# Substitutions in a nanobody designed against Gp62

Target sequence, from Gp62: MSQFPERLKYLRKENLLTQKEIANLLNIQRVTYSHYETGRSQPSIDTLILLSNIFDCSIDYLVGISDNKKKV

Starting nanobody (both chains are numbered sequentially): QVQLVESGGGLAKPGGSLRLSCVATGTISSNAIMGWYRQAPGKDRELVAEIISPEDINYADSVKGRFTISRDDAKNAVYLQMSDLKSEDTAVYYCNIKELPERDGYPRLGFYWGQGTRVTVSS

Predicted starting complex, target first:
């Protein structure tokens, strides 16, 4: 069980994006994105890397292992 | 770096019309999200209209049927046609663009605001 759904929601809101907006930027359906934020489904590793680059944060931060956003 | 320049604001009477324009410098991707927000004195900035994609255009309830958003990708421009203006539409209007430009080989969130154009609606 990771903190990824909650951390993802936090990053989206911090960047002032709606679920529709970020889903469009990721070229996926809003419902698909919504399931990442609820924990109903998990993104692929490639999607995690994309999200870490979009939000300019470490994978450790994104999945909730670290509170340090800085990439290594 | 993207810079946004709004124009077209000014003074209007109730029931009148104005057309806001926003032109971006540089290249903006075709999948960019383009929109207009507004902020009245003492209030938070709020969404007015946005083009999320060609098939998904969103309007605030307060402007539906009165305002029309459009974009011209060749000119890197987004427009807001405002009709049937009301005193409640008085605000500074801000252009906003959200996109994922690739920088250093990786996509990065680009989130750009204009300086704003004032719209005043008074009798």
């Amino acid at each position: 069980m990771s903190q990824f759904p909650e951390r993802l929601k936090y990053l989206r809101k911090e960047n002032l994006l709606t679920q529709k907006e970020i889903a469009n930027l990721l070229n996926i359906q809003r419902v698909t994105y919504s399931h990442y934020e609820t924990g109903r489904s998990q993104p692929s590793i490639d999607t995690l890397i994309l999200l870490s680059n979009i939000f300019d944060c470490s994978i450790d931060y994104l999945v909730g292992i670290s509170d340090n956003k800085k990439k290594v | 770096q993207v810079q946004l320049v709004e124009s077209g604001g000014g003074l209007a009477k109730p029931g009148g019309s104005l057309r806001l324009s926003c032109v971006a410098t540089g290249t903006i991707s075709s999948n960019a999200i383009m929109g207009w927000y507004r902020q009245a004195p003492g209030k938070d900035r709020e969404l007015v209209a946005e083009i999320i994609s060609p098939e998904d255009i969103n309007y605030a309830d307060s402007v539906k049927g009165r305002f029309t958003i459009s974009r011209d990708d060749a000119k890197n421009a987004v427009y807001l046609q405002m009709s049937d203006l009301k005193s409640e539409d008085t605000a500074v209007y801000y252009c906003n663009i959200k996109e994922l430009p690739e920088r250093d080989g990786y996509p990065r969130l680009g989130f750009y605001w204009g300086q704003g154009t004032r719209v005043t609606v008074s009798s």

Every structure and outcome here is a computed prediction, not a laboratory measurement.

## 1. Ile52 to Asn, Leu109 to Ile

The binder's Ile52, in CDR2, rests against target Lys20, Glu21 and Asn24, and its Leu109, in CDR3, against target Asn15, Leu17 and Ile54. Do these substitutions weaken or strengthen binding?

Prediction: They weaken it greatly, so the starting design remains the running best. No reliable bound arrangement emerges. Added polarity at 52 or altered branching at 109 may spoil hydrophobic packing.

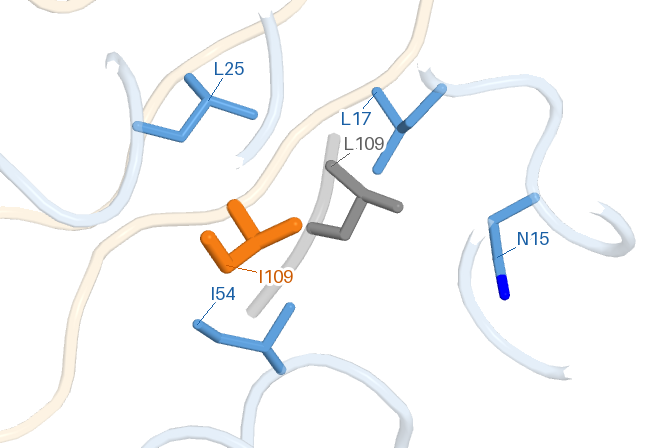
Leu109 to Ile, overlaid on the earlier pose, with the old side chain gray, the new one orange, and target Asn15, Leu17, Leu25 and Ile54 blue. These views use one predicted model apiece and draw its polar contacts as dashes; a bond that most other predictions lack is treated as absent in the text.

## 2. Asn31 to Arg, Pro107 to Thr

Binder Asn31, in CDR1, grazes target Asn24 and Leu25, while Pro107, in CDR3, lies against target Leu50. Is this pair neutral for binding?

Prediction: No, it's beneficial, and the variant becomes the running best. Arg31 hydrogen-bonds to the target's Asn27 and Asn24 backbone, and Thr107 keeps the Leu50 contact. Arginine's reach toward these polar groups may help, though neither substitution is tested alone.

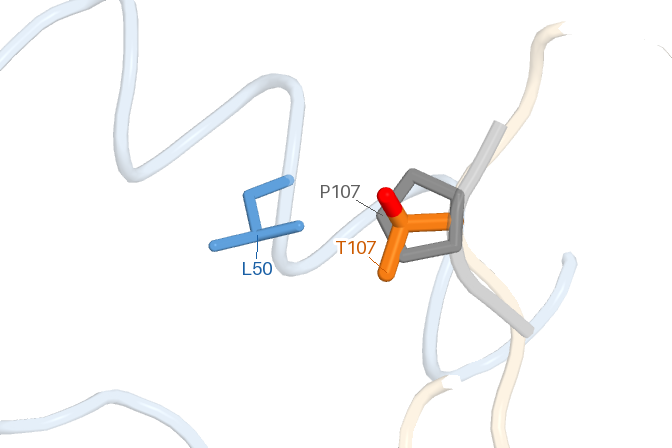
Pro107 to Thr, beside target Leu50.

## 3. Ser53 to Asn, Glu99 to Asp

Binder Ser53, in CDR2, only brushes target Asn24, as Glu99, in CDR3, does target Leu25. True or false: this variant binds less well than the running best?

Prediction: False; it binds better, and both substitutions carry forward. Binder Asn53 hydrogen-bonds to Asn24, while Asp99 has no lasting contact. In CDR3, Arg103 now bonds to the target's Asn24 and Leu25 backbone as Arg31 loses its backbone bond. The longer amide at 53 plausibly contributes, but so might a shift in CDR3.

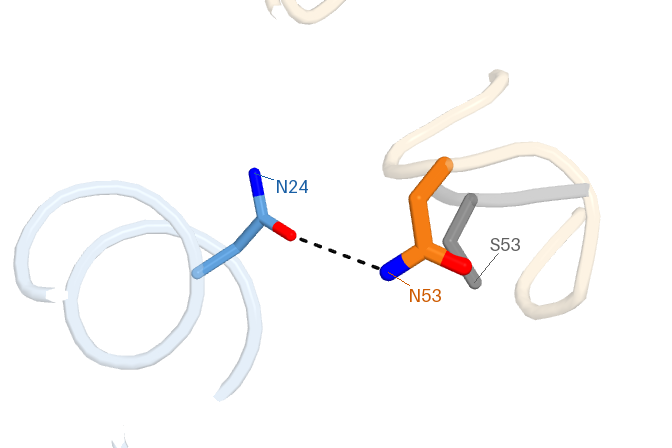
Ser53 to Asn, beside target Asn24.

## 4. Leu100 to Arg, Gly105 to Asp

In CDR3, Leu100 sits against target Leu25 and Ile54, and the Gly105 backbone hydrogen-bonds to target Asn53. Would this variant improve on the running best?

Prediction: No, it's a major setback and is dropped. The binder cannot be placed with confidence. Arginine probably pays to bring a charge onto a hydrophobic patch, and aspartate may restrict a turn that glycine allows.

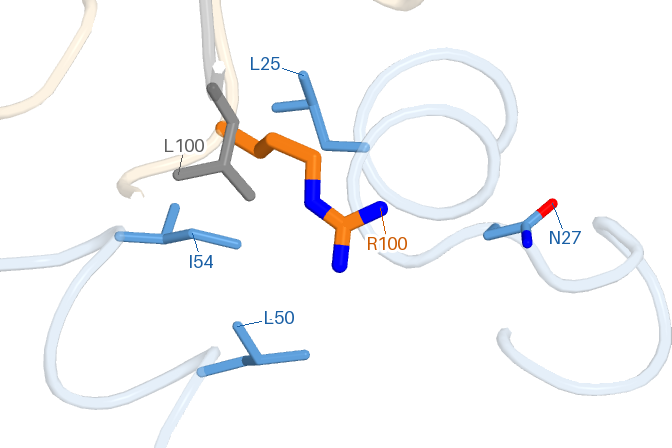
Leu100 to Arg, with target Leu25, Asn27, Leu50 and Ile54.

## 5. Lys98 to Arg, Asp104 to Trp

In CDR3, Lys98 lies along target Leu17 and forms a salt bridge with target Glu21, while Asp104 hardly reaches target Leu50. Which way does affinity move?

Prediction: Sharply downward, so the running best stands. No dependable complex results. Arginine keeps the charge, but its broad tip may not fit where lysine does; the bulky tryptophan could also be responsible.

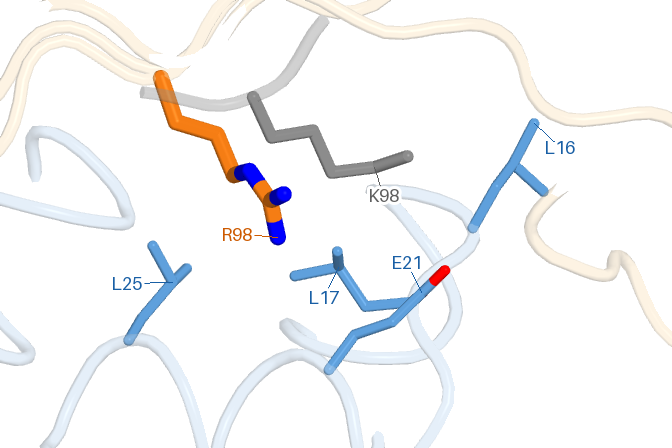
Lys98 to Arg, with target Leu16, Leu17, Glu21 and Leu25.

## 6. Ile52 to Leu, Leu100 to Ile

Binder Ile52 touches target Lys20, Glu21 and Asn24, and binder Leu100 touches target Leu25 and Ile54. Does exchanging these isomers weaken or strengthen binding?

Prediction: It weakens binding, and neither is kept. Both new side chains retain the same partners, but binder Arg103 lets go of target Asn24, Leu25 and Asn27. Since size and hydrophobicity are unchanged, branching seems to matter at one or both positions.

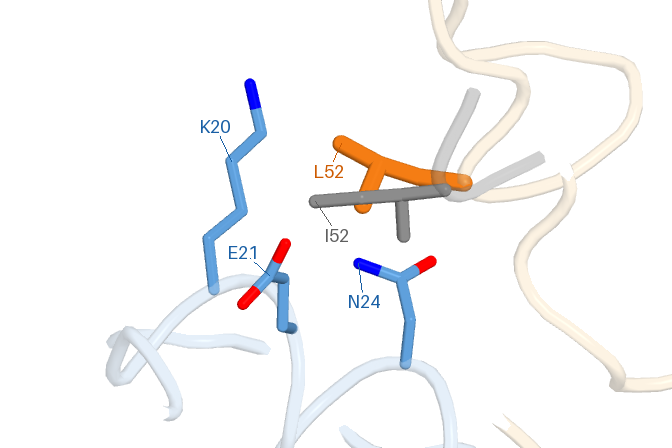
Ile52 to Leu, with target Lys20, Glu21 and Asn24.

## 7. Arg103 to Tyr, Thr107 to Asn

Binder Arg103 bonds to the target's Asn24 and Leu25 backbone and touches its Asn27 and Leu50. Binder Thr107 now only skims target Asn53. Is replacing them a neutral change?

Prediction: No, it's detrimental, and the variant is set aside. Tyr103 finds no stable partner, although Asn107 meets Leu50 and bonds backbone to backbone with target Ile54. Losing arginine's hydrogen bonds, along with the one from binder Gly105, may outweigh those gains.

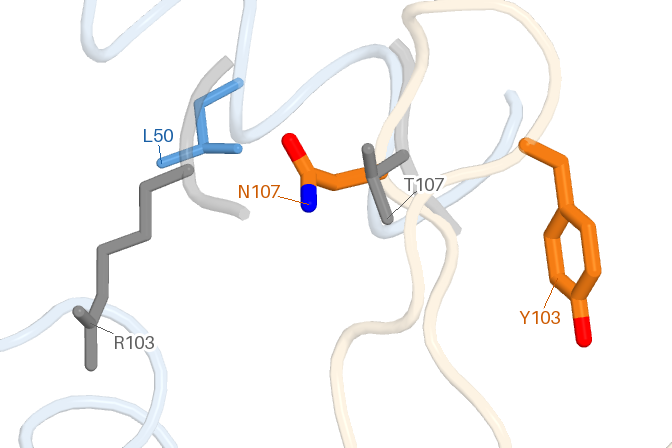
Arg103 to Tyr and Thr107 to Asn near target Leu50, with the old binder overlaid on the new pose.

## 8. Glu50 to His, Ile52 to Val

In CDR2, Glu50 sits against the similarly charged target Glu21, and Ile52 covers target Lys20, Glu21 and Asn24. True or false: this variant no longer binds as well as the running best?

Prediction: True, it binds far less well and is discarded. His50 touches target Thr18 and hydrogen-bonds to Glu21, while Val52 keeps its neighbours and adds a backbone bond to Asn24. Binder Arg103 loses its bonds to the target backbone, but the contacts do not explain so large a drop.

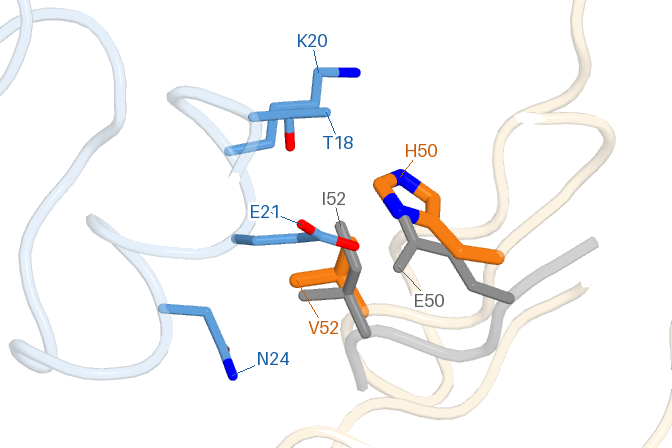
Ile52 to Val and Glu50 to His, with target Thr18, Lys20, Glu21 and Asn24.

## 9. Tyr106 to Val, Thr107 to Ile

Both CDR3 residues make only glancing contact with target Asn53. Would swapping the running best for this variant improve binding?

Prediction: No, it's a lateral change, and the running best stays. Val106 settles against target Asn53 and Ile107 against target Leu50. Binder Arg31 regains hydrogen bonds as Arg103 loses its own, and Lys98 leaves target Leu17, so gains and losses may cancel.

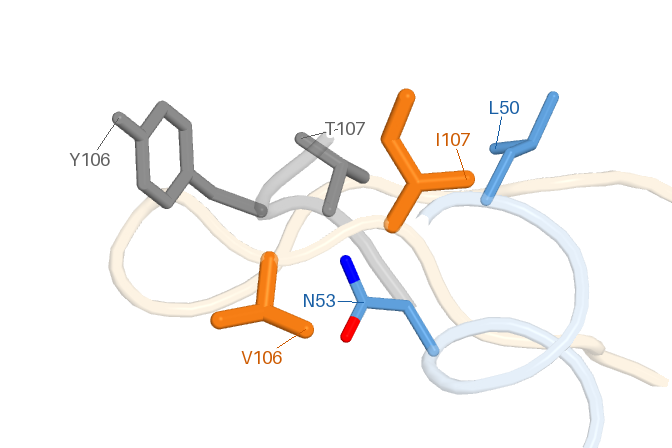
Thr107 to Ile and Tyr106 to Val, with target Leu50 and Asn53.

## 10. Arg31 to Gln, Thr107 to Met

In the running best, Arg31 just brushes target Asn24, and Thr107 target Asn53. In which direction do these substitutions move affinity?

Prediction: Downward, so neither carries forward. Gln31 contacts target Asn24 and Asn27, and Met107 touches target Leu50 and forms a backbone bond with target Ile54. Binder Arg103 and Lys98 lose contacts, but they do so in variant 9 as well, leaving the decline unexplained.

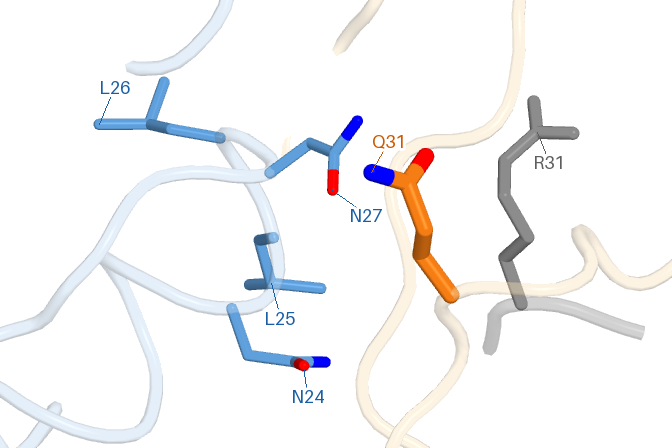
Arg31 to Gln, with target Asn24, Leu25, Leu26 and Asn27.

## 11. Tyr106 to Ile, Phe111 to Ile

In CDR3, Tyr106 scarcely meets target Asn53, and Phe111 leans on target Leu17. Does replacing both rings with isoleucine weaken or strengthen binding?

Prediction: It strengthens binding, giving a new running best. Ile106 fits against target Asn53, and Ile111 reaches target Asn15 as well as Leu17. Binder Arg31 takes over target Asn27 from Arg103, which also loses its bonds to the target backbone. A compact aliphatic side chain may fit better than a ring at either position or both.

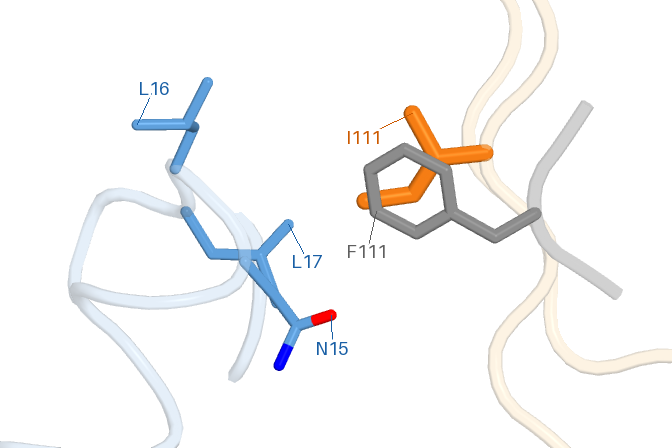
Phe111 to Ile, with target Asn15, Leu16 and Leu17.

## 12. Lys98 to Arg, Asp99 to Ser

Binder Lys98 touches target Leu17 and pairs with target Glu21, while binder Asp99 grazes target Leu25. Are these substitutions neutral for binding?

Prediction: No, they're highly detrimental and are not kept. The complex has no trustworthy arrangement. Arg98 has now fared badly with different companions, which suggests that positive charge alone is not enough here, though losing Asp99 may also hurt.

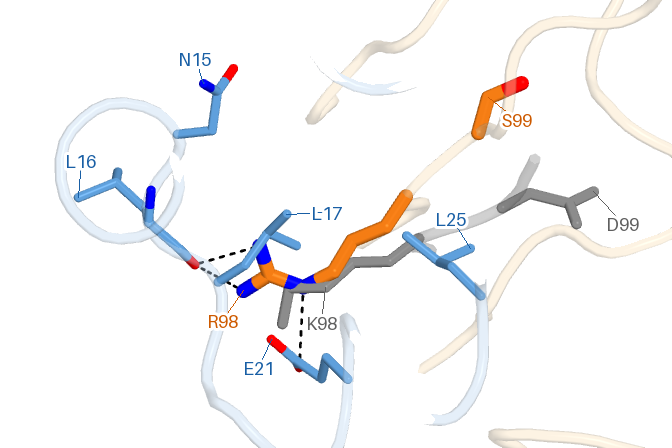
Lys98 to Arg and Asp99 to Ser, with target Leu17, Glu21 and Leu25.

## 13. Ile52 to Ser, Asn53 to His

Binder Ile52 lies against target Lys20 and Asn24, and both its backbone and binder Asn53 hydrogen-bond to Asn24. True or false: this variant binds less well than the running best?

Prediction: True, it binds less well and is dropped. Ser52 bonds to Asn24 but no longer covers Lys20, and His53 makes no persistent contact. Serine is probably too small to pack along lysine's hydrocarbon stem, and histidine may be a poor substitute for the amide.

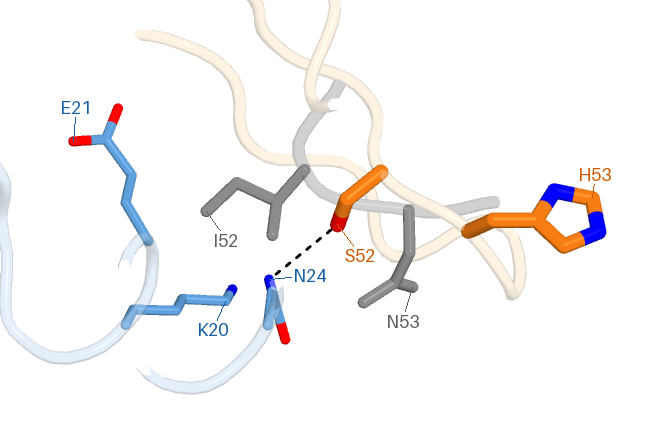
Ile52 to Ser and Asn53 to His, with target Lys20, Glu21 and Asn24.

## 14. Arg108 to Lys, Leu109 to Tyr

In CDR3, Arg108 forms a salt bridge with target Asp56 and bonds to the target's Asn53 backbone, despite the like charge of target Lys71 nearby. Leu109 nestles among target Asn15, Leu17, Ile54 and Phe55, pairing backbones with Ile54. Would this variant be an improvement?

Prediction: No, it's a large setback, and the running best holds. Lys108 has no steady partner, and Tyr109 touches only target Leu25 and Ile54, without the backbone bond. The ring may be too large for leucine's niche, and lysine offers fewer hydrogen-bond donors than arginine.

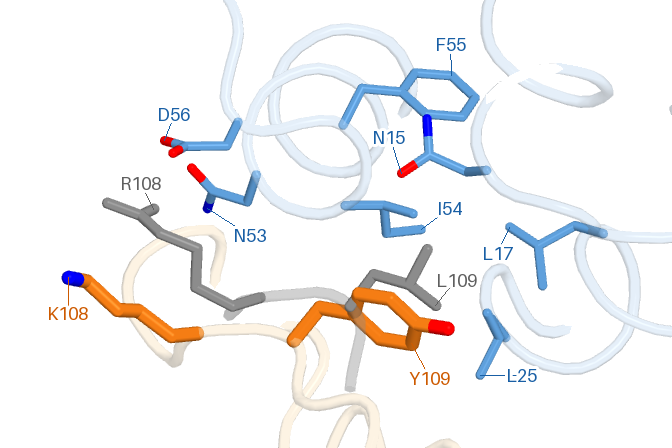
Leu109 to Tyr and Arg108 to Lys, with target Leu17, Leu25, Ile54, Phe55 and Asp56.

## 15. Lys98 to Trp, Arg108 to His

Binder Lys98 and Arg108 form salt bridges with target Glu21 and Asp56, respectively. Where does affinity go with both replaced?

Prediction: Steeply downward, and the variant is rejected. No convincing binding mode appears. Tryptophan is uncharged and histidine mostly so, which probably leaves both acids without their partners.

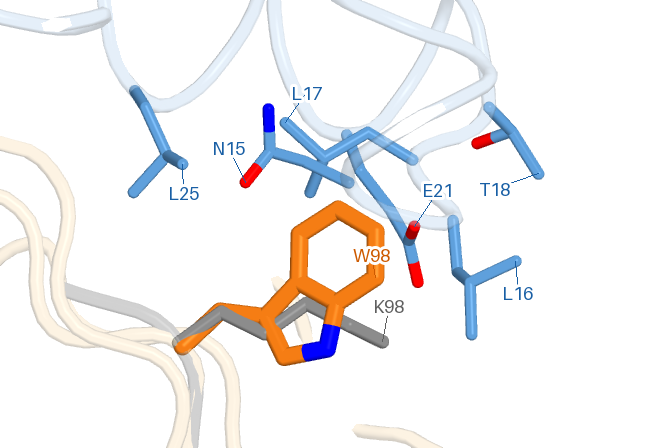
Lys98 to Trp, overlaid on the earlier pose, with target Leu17, Thr18, Glu21 and Leu25.

## 16. Arg108 to Lys, Leu109 to Phe

Binder Arg108 engages target Asn53 and Asp56, and binder Leu109 engages target Asn15, Leu17, Ile54 and Phe55. Does this pair weaken or strengthen binding?

Prediction: It weakens binding greatly and is not kept. Lys108 retains the salt bridge but not the bond to target Asn53. Phe109 touches target Leu17, Leu25 and Ile54, giving up Asn15, Phe55 and the backbone pairing. The salt bridge alone appears insufficient, though the effects of lysine and the ring cannot be separated.

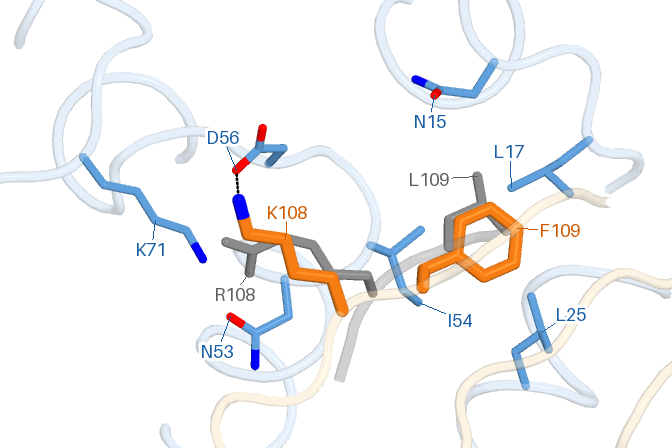
Leu109 to Phe and Arg108 to Lys, with target Leu17, Leu25, Ile54, Asp56 and Lys71.

## 17. Asn58 to Thr, Ile111 to Val

Binder Asn58, in CDR2, lightly touches target Lys20, and binder Ile111 rests on target Asn15 and Leu17. Is this a neutral change for binding?

Prediction: No, it's detrimental, so the running best remains. Neither new residue holds a contact, and binder Leu109 slips off target Phe55. Valine, one carbon smaller, may fall short of the surface, although Thr58 could share the blame.

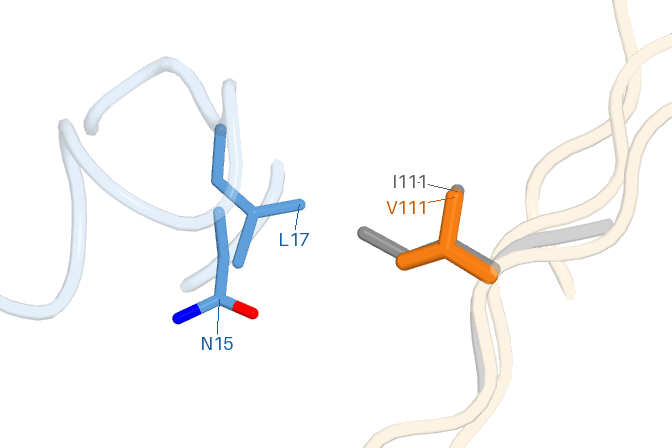
Ile111 to Val, with target Asn15 and Leu17.

## 18. Asn53 to Tyr, Asp99 to Ser

Binder Asn53 hydrogen-bonds to target Asn24, and binder Asp99 skims target Leu25. True or false: this variant no longer binds as well as the running best?

Prediction: True, it binds far less well and is discarded. Its placement on the target is uncertain. Tyrosine may crowd Asn24, or Ser99, also present in variant 12, may unsettle CDR3.

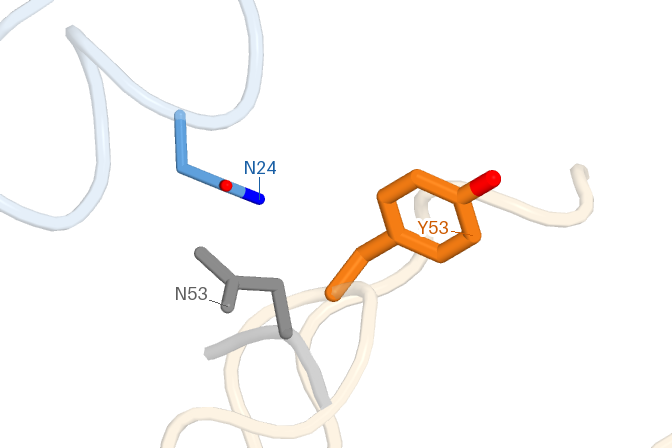
Asn53 to Tyr, overlaid on the earlier pose, beside target Asn24.

## Which design is best overall?

Variant 11 is, with predicted binding far better than the start. It carries Asn31 to Arg, Ser53 to Asn, Glu99 to Asp, Tyr106 to Ile, Pro107 to Thr and Phe111 to Ile, and its interface is modelled with confidence.

Final sequence: QVQLVESGGGLAKPGGSLRLSCVATGTISSRAIMGWYRQAPGKDRELVAEIINPEDINYADSVKGRFTISRDDAKNAVYLQMSDLKSEDTAVYYCNIKDLPERDGITRLGIYWGQGTRVTVSS

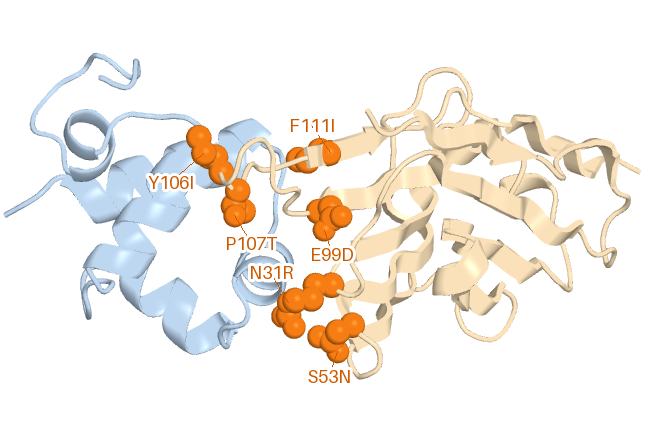
The whole final complex, with the target pale blue, the binder pale orange and side chains that differ from the start as orange spheres.

## What does Gp62 want from a binder?

Substitutions always come in pairs here, so preferences at single positions are inferences. The predictions favor aliphatic CDR3 side chains over the target's Leu17, Leu25, Ile54 and Phe55: leucine at 100 and 109, and isoleucine at 111. Beside them, binder Ile106 and Thr107 cover target Asn53 and Leu50, and the backbone at 107 and 109 pairs with that of target Ile54.

They also favor particular charged partners: binder Lys98 for target Glu21, binder Arg108 for target Asp56, and the never-varied binder Asp56 for target Lys20. Around target Asn24 and Asn27, they favor Ile52 for packing, with Asn53 and Arg31 supplying the binder's hydrogen bonds.

The predictions argue against a charge at 100, a ring at 109, a smaller residue at 111 and serine at 99. Even conservative exchanges deserve caution, since every variant that alters binder position 52, 98, 100, 108 or 109 is predicted to bind less well.